Designing a minibinder for a DUF4174 domain-containing protein

The target is the DUF4174 domain-containing protein from Nonlabens ponticola.

Target sequence: MKSILQTSLFFIFLITSSMTNAQSIEKHEWKERVLLIMEKESESSNTEKQIDLLLDNANGLKERQLVTYVISEKQAQKLDRANGKLVKTTNSDHLFYRYNKGNADFKVILIGLDGTVKNKYLEPVSTKKLFTIIDGMPMRKAEIKKGN

Starting binder sequence: QLFLKYPFEDAGDAKFKEELKKYLKKLKEAGDYSEYKERIESFLKPVLIWAEVTDKELAEEIKKALEIVEKQ

The predicted pose of the binder on its target:
Amino acid sequence: MKSILQTSLFFIFLITSSMTNAQSIEKHEWKERVLLIMEKESESSNTEKQIDLLLDNANGLKERQLVTYVISEKQAQKLDRANGKLVKTTNSDHLFYRYNKGNADFKVILIGLDGTVKNKYLEPVSTKKLFTIIDGMPMRKAEIKKGN
Amino acid sequence: QLFLKYPFEDAGDAKFKEELKKYLKKLKEAGDYSEYKERIESFLKPVLIWAEVTDKELAEEIKKALEIVEKQ
């Protein structure tokens, strides 16, 4: 009986930690667009290729307010589009399981300004493809008309 | 108690306007939403930019709503 109670307390601590991480991208809703790069293995070659594609058009990312995260079971890292460095953020275990339910080795997810998924990719994706989707959205069209 | 659900951006202009008008009505009826002030402002500010190029009457409604929210 005592061991069952301690096991339950341990799960409660794990749940609490996961709930803290659940808020990590909701803060972007109606402020920034989000790109999630899901990787199963750290230092994935697909992740490196995806980052290189993004940084080739860093100004286009900035113009569209597109923030990028690399997410694995161990951690979430935010891409600094100015210097190309990954900066560790909050614990990623909730985000990884939430957005990688098929347990793919590599996945890219585009999240619109309204916080909903707009597309998914199982291979590195060009900024041309990503920007075509973003630039077709009503809020982006209005930003463009206002000279943004 | 009060649940403010935002419209989806890619529902199409007519549908987005319809849902936005419902949202603005609920916002006006809510009374006290200071707890959600930042989220409401984050939504209405970009939507105002869109309304200014799309529907000037709706843009004026959004400006009035923002003035009320900012006083919270």

All structures and binding outcomes here are computed predictions, not measurements.

1. Could Tyr6→Glu with Lys56→Pro give the binder a tighter hold on the target? Yes, the predicted hold is tighter than the starting design's. Binder loop position 6 rests against target Trp30 as either tyrosine or glutamate, and position 56, in helix 3, makes no lasting contact either way. These contacts do not explain the gain. Both replacements enter the running best.

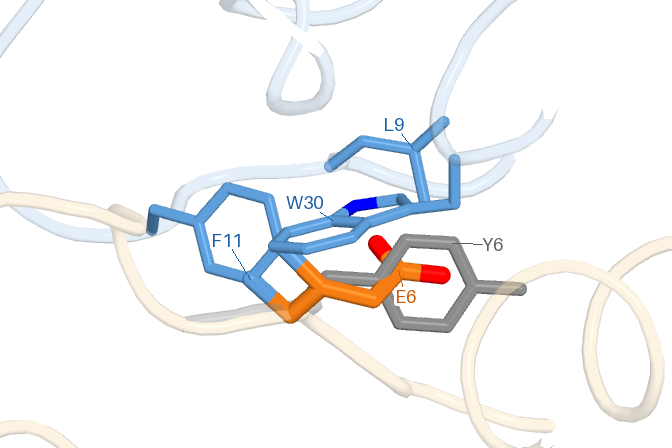
Tyr6→Glu near target Leu9, Phe11 and Trp30, with the old binder overlaid on the new pose (old side chain gray, new orange, target residues blue). In every panel, a dashed line is a polar contact in that particular model; the text goes by what most predictions agree on, which may be fewer bonds.

2. Is Thr54→Asn deleterious to binding of the target? No; it is predicted to be advantageous. In binder helix 2, threonine has no stable partner, while asparagine just grazes target Ala142. Elsewhere, binder Asp13 gains contact with target Pro138 and a salt bridge to target Lys141, and binder Phe16 also reaches that proline, though binder Glu38 loses its bridge to target Lys31. The benefit may therefore be indirect. Asn54 is kept.

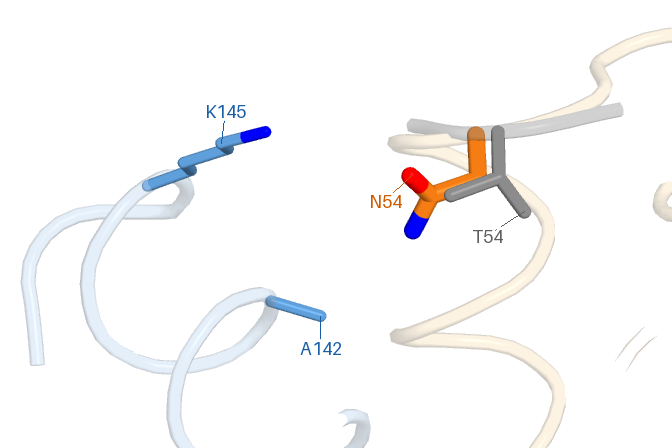
Thr54→Asn beside target Ala142 and Lys145.

3. Does Glu9→Met with Phe43→Leu leave the binder binding better or worse than the running best? Far worse, by prediction. Binder Glu9, in the loop, hydrogen-bonds to the backbone of target Met139, and binder Phe43, in helix 2, lies against target Trp30. The variant cannot be placed reliably, so its contacts are unknown. Losing the carboxylate, the aromatic ring or both could be responsible. Neither replacement is kept.

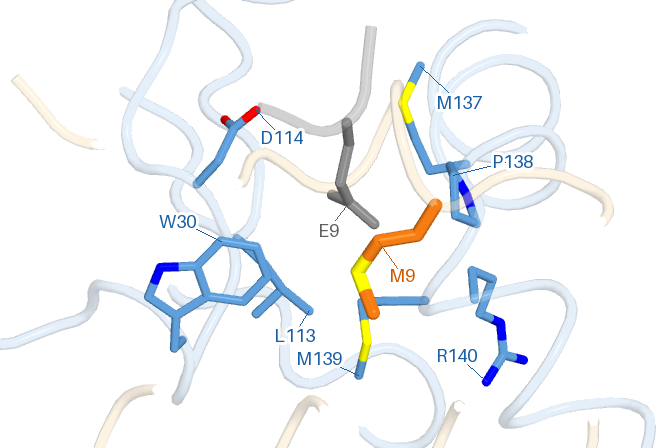
Glu9→Met overlaid on the earlier pose, near target Trp30, Asp114, Met137, Pro138 and Met139.

4. What verdict would you give Glu9→Gly for binding the target? Very unfavourable; predicted binding falls sharply. Binder Glu9 lies along target Met137, Pro138 and Met139, with hydrogen bonds to target Asp114 and Met139. Glycine only brushes target Gly136, and the binder changes position. Because this replacement comes alone, it suggests that the loop needs a substantial side chain here, or tolerates glycine's flexibility poorly. Glu9 stays.

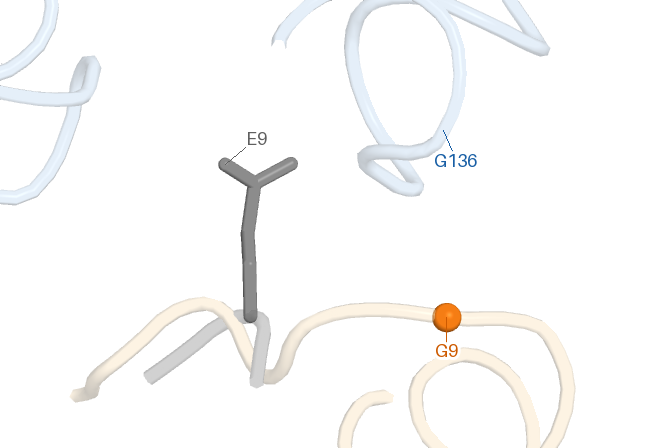
Glu9→Gly near target Gly136, with the old binder overlaid on the new pose.

5. Does the variant with Asp10→Gly and Val53→Pro outperform the running best at binding? No, it is predicted to underperform badly. Binder Asp10, in the loop, forms a salt bridge with target Lys118, and binder Val53, in helix 2, meets target Ala142, Lys145 and Lys146. No trustworthy arrangement emerges for the variant. Glycine removes a charge and proline tends to break helices, so either could do the damage. Both are dropped.

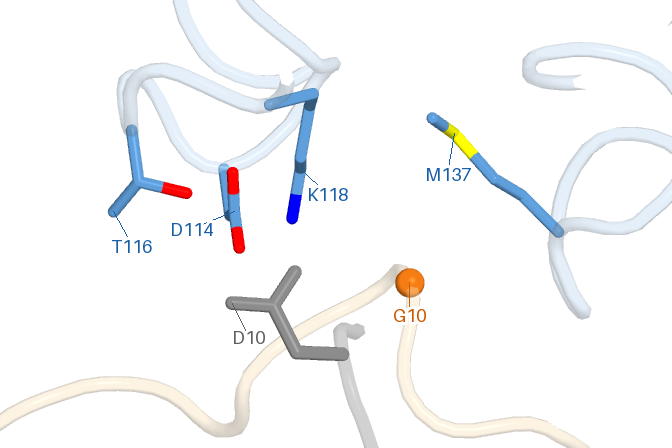
Asp10→Gly with target Asp114, Thr116, Lys118 and Met137.

6. Could Glu6→Tyr with Val47→Ser give the binder a tighter hold? No, the modelled hold is looser. The restored loop tyrosine touches target Glu29 as well as Trp30. In binder helix 2, Val47 leans on that tryptophan, whereas serine merely skims target Met139. Binder Asp10 also loses its bridge to target Lys118. Giving up a nonpolar contact may contribute, but the two effects cannot be separated. The running best stands.

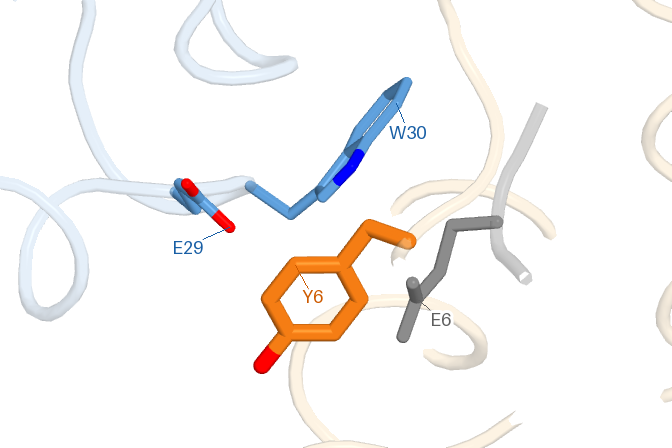
Glu6→Tyr beside target Glu29 and Trp30.

7. Is Phe16→Tyr with Asn54→His deleterious to binding? Yes, severely so in the prediction. Binder Phe16, in helix 1, sits against target Trp30 and Pro138, while binder Asn54 hardly reaches target Ala142. The variant's placement is too uncertain to read contacts from. A hydroxyl may suit that nonpolar patch poorly, although histidine could also be at fault. Neither is carried forward.

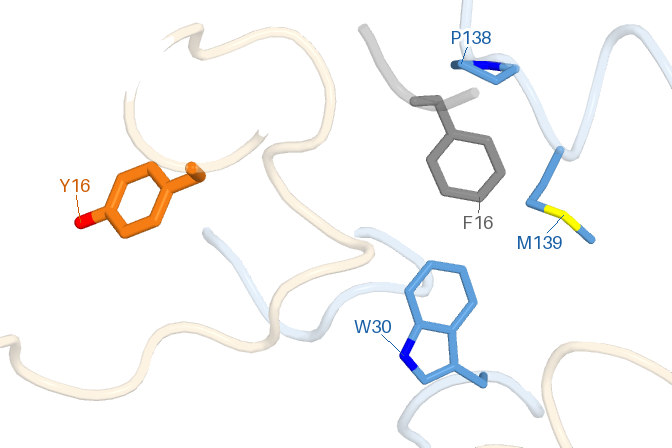
Phe16→Tyr overlaid on the earlier pose, with target Trp30, Pro138 and Met139.

8. Does Pro46→Phe with Ile49→Phe leave binding better or worse than in the running best? Much worse, as computed. Both lie in binder helix 2. Pro46 touches only target Trp30, while phenylalanine also reaches target Lys31, Leu113 and Met139. Binder position 49 keeps target Lys146 but trades target Ala142 for Glu143 and Asn148. Meanwhile, binder Val47 leaves target Trp30 and binder Asp13 leaves target Pro138. The bulky rings may disturb the fit despite touching more of the target. Both are discarded.

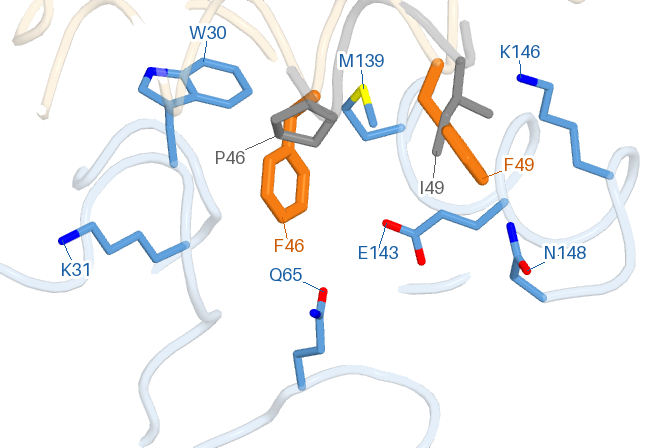
Pro46→Phe and Ile49→Phe near target Trp30, Lys31, Met139, Glu143 and Lys146, with the old binder overlaid on the new pose.

9. What verdict would you give Pro7→His with Pro46→Ala? Favourable; predicted binding goes up. In the binder loop, Pro7 only grazes target Trp30 and Asp114, whereas histidine settles against target Thr116. Binder Ala46 keeps proline's contact with target Trp30. Binder Phe8 moves from target Thr116 to Trp30, which binder Glu6 leaves, and binder Lys5 gains a salt bridge to target Glu26. Removing prolines may free the loop and steady helix 2, though neither replacement can be credited alone. Both join the running best.

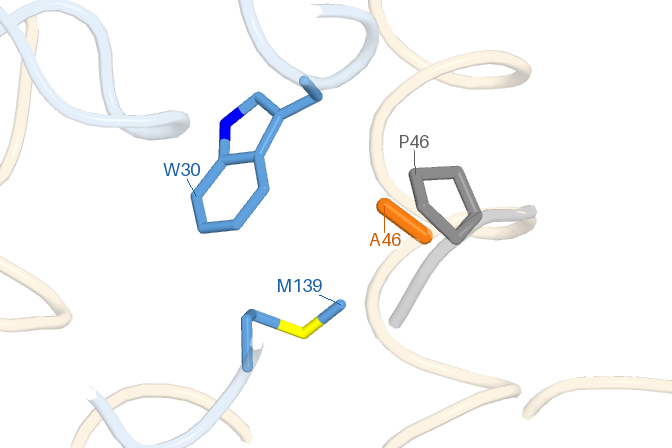
Pro46→Ala near target Trp30 and Met139, with the old binder overlaid on the new pose.

10. Does the Glu38→Asp variant outperform the running best at binding? No, they are predicted to perform alike. Neither acid makes a lasting target contact from this position in binder helix 2. The starting design's salt bridge to target Lys31 is already gone, so shortening the side chain probably costs little. Glu38 stays.

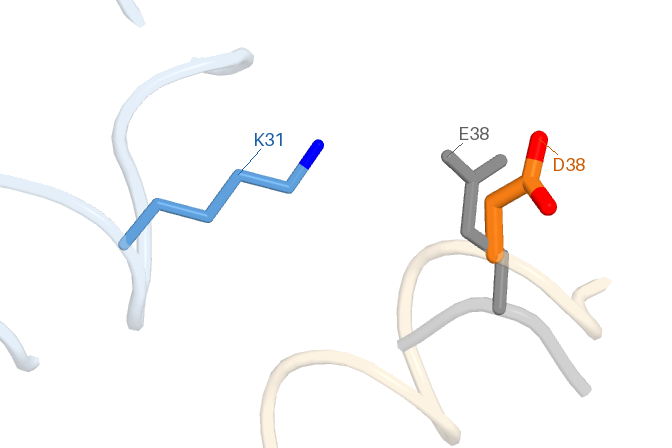
Glu38→Asp with target Lys31.

11. Could Asp13→Asn with Phe16→Leu give the binder a tighter hold? No, a far looser hold is expected. In binder helix 1, neutral asparagine gives up the salt bridge to target Lys141 and only brushes target Pro138. Leucine keeps phenylalanine's contacts with target Pro138 and Met139. Binder Lys5 also loses its bridge to target Glu26. The missing charge, the smaller nonpolar surface or both may account for the drop. Neither replacement is kept.

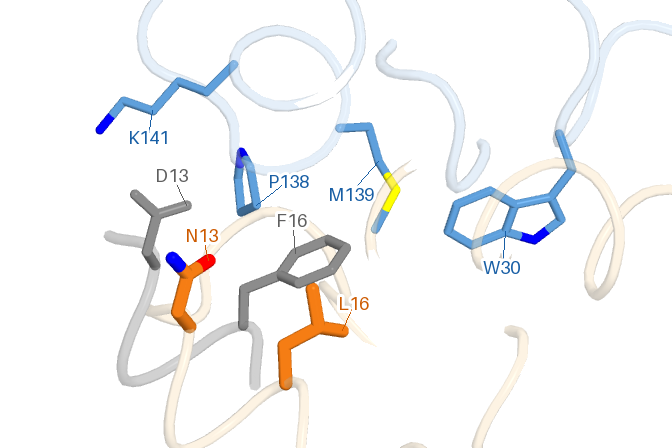
Phe16→Leu and Asp13→Asn with target Trp30, Pro138, Met139 and Lys141.

12. Is Phe8→Trp deleterious to binding? No, it is predicted to be neutral. In the binder loop, tryptophan preserves phenylalanine's contact with target Trp30 and its backbone hydrogen bond to target Asp114, and it also presses against that aspartate. Binder Phe16 gains contact with target Trp30 as binder Val47 loses it. Either aromatic ring seems to serve, and Phe8 stays.

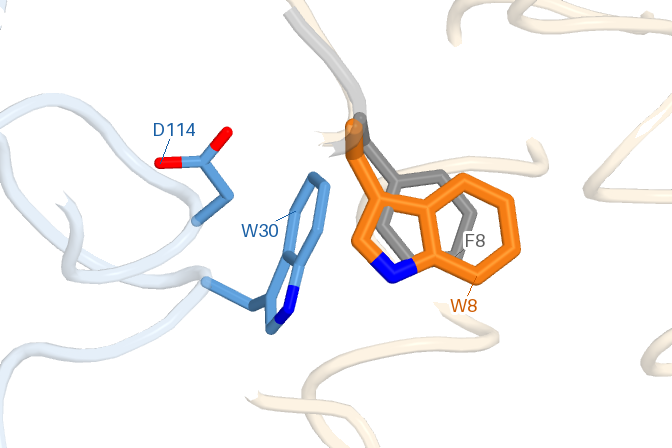
Phe8→Trp beside target Trp30 and Asp114.

13. Does Phe16→Gln with Glu35→Lys leave binding better or worse than in the running best? Far worse, in the model. Glutamine loses binder Phe16's contacts with target Pro138 and Met139, while binder loop position 35 has no stable partner with either charge. The binder shifts, and its Lys5 and His7 lose target contacts. A polar side chain facing a nonpolar patch is the likelier cause, although the charge reversal is not ruled out. Both are dropped.

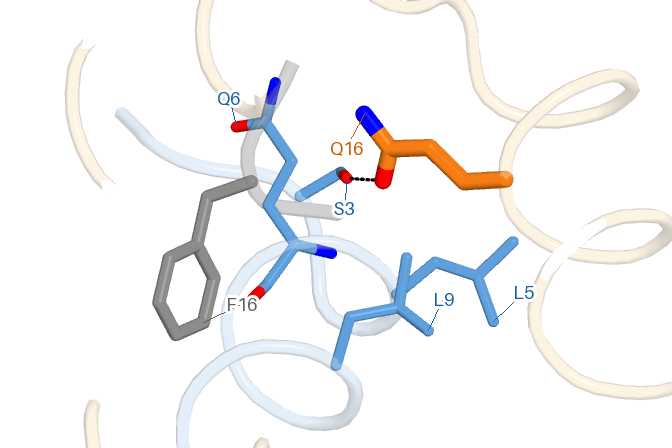
Phe16→Gln near target Ser3, Leu5, Gln6 and Leu9, with the old binder overlaid on the new pose.

14. What verdict would you give Phe8→Leu with Glu9→Trp? Neutral; predicted binding is about flat. Leucine loses binder Phe8's contacts with target Trp30 and Asp114. The binder repositions, and its new Trp9 meets those same residues while giving up glutamate's contacts with target Met137, Pro138 and Met139. Tryptophan may stand in for the ring lost next door, so Glu9 appears replaceable in some settings. The running best is unchanged.

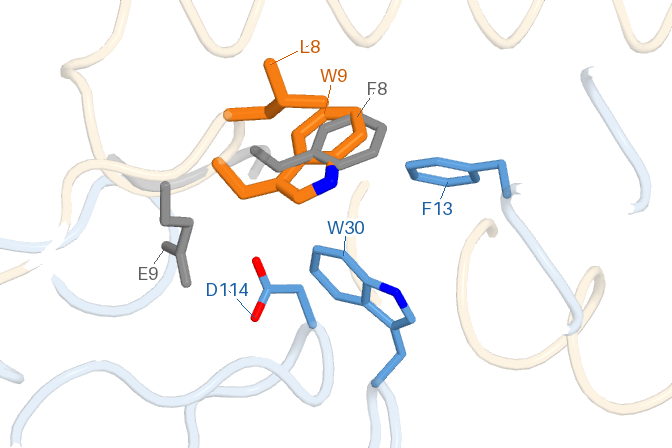
Glu9→Trp and Phe8→Leu near target Phe13, Trp30 and Asp114, with the old binder overlaid on the new pose.

15. Does the Ala11→Gly variant outperform the running best at binding? No, their computed performance is similar. This binder loop position only skims target Pro138 with either residue, so the methyl group probably contributes little. Binder Phe16 picks up target Trp30 without evident benefit. Ala11 stays.

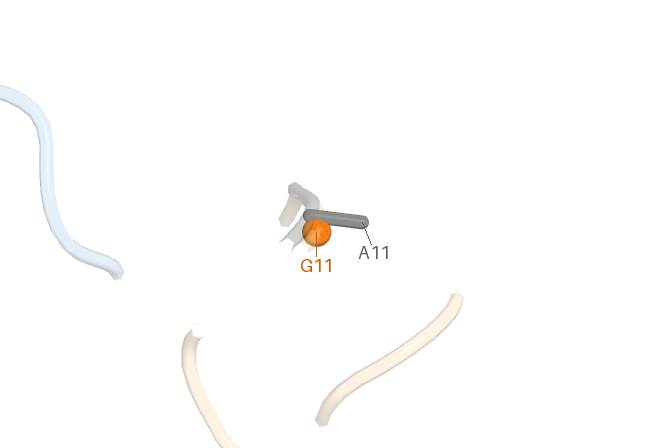
Ala11→Gly, with no target residue close enough to be drawn.

16. Could Glu6→Tyr with Phe8→Arg give the binder a tighter hold? No, the predicted hold is much looser. Binder Glu6 lightly touches target Asp114 and Thr116, and binder Phe8 engages target Trp30 and Asp114. Neither new residue finds a lasting partner. The binder moves, and its Lys5 and His7 lose target contacts too. The loop may miss its ring against target Trp30, though tyrosine could share the blame. Neither is kept.

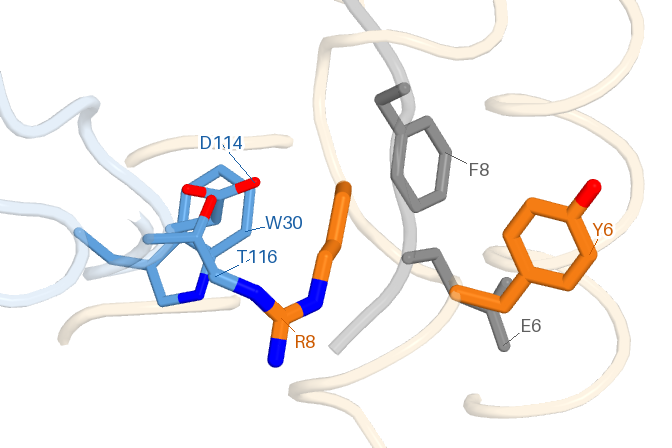
Glu6→Tyr and Phe8→Arg with target Trp30, Asp114 and Thr116.

The best design overall is variant 9, carrying Tyr6→Glu, Pro7→His, Pro46→Ala, Thr54→Asn and Lys56→Pro. It is predicted to bind far better than the start, and its interface is modelled with confidence.

Final binder sequence: QLFLKEHFEDAGDAKFKEELKKYLKKLKEAGDYSEYKERIESFLKAVLIWAEVNDPELAEEIKKALEIVEKQ

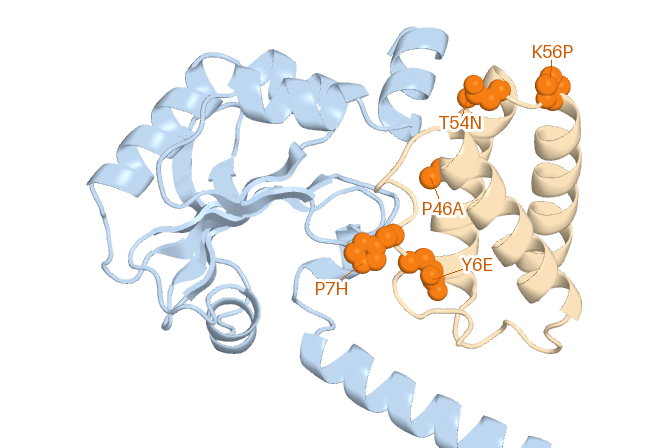
The whole final complex, with the target pale blue, the binder pale orange and side chains that differ from the start as orange spheres.

Against this target, the predictions favour nonpolar cover for two patches. Target Trp30 is met by binder Phe8, Phe43, Ala46 and Val47. The target surface around Pro138, Met139 and Ala142 is met by binder Phe16, Ile49, Trp50 and Val53. Binder position 8 accepts phenylalanine or tryptophan. Phenylalanine at 16 and a small residue at 46 look preferable, though that evidence comes only from paired replacements.

Around these patches, the favoured design pairs charges: binder Lys5 with target Glu26, binder Asp10 with target Lys118, binder Asp13 with target Lys141, binder Arg39 with target Glu29, and binder Glu52 with target Lys146. Binder Glu9 links target Asp114 and Met139 through hydrogen bonds, although tryptophan there, together with Leu8, does about as well in another pose. Asparagine at binder position 54 is the only gain traced to a single replacement.

The predictions argue most directly against glycine at binder position 9. The paired variants also suggest avoiding bulky rings at both 46 and 49, proline at 53, arginine at 8, polar residues at 16 or 47, and loss of the acids at 10 and 13.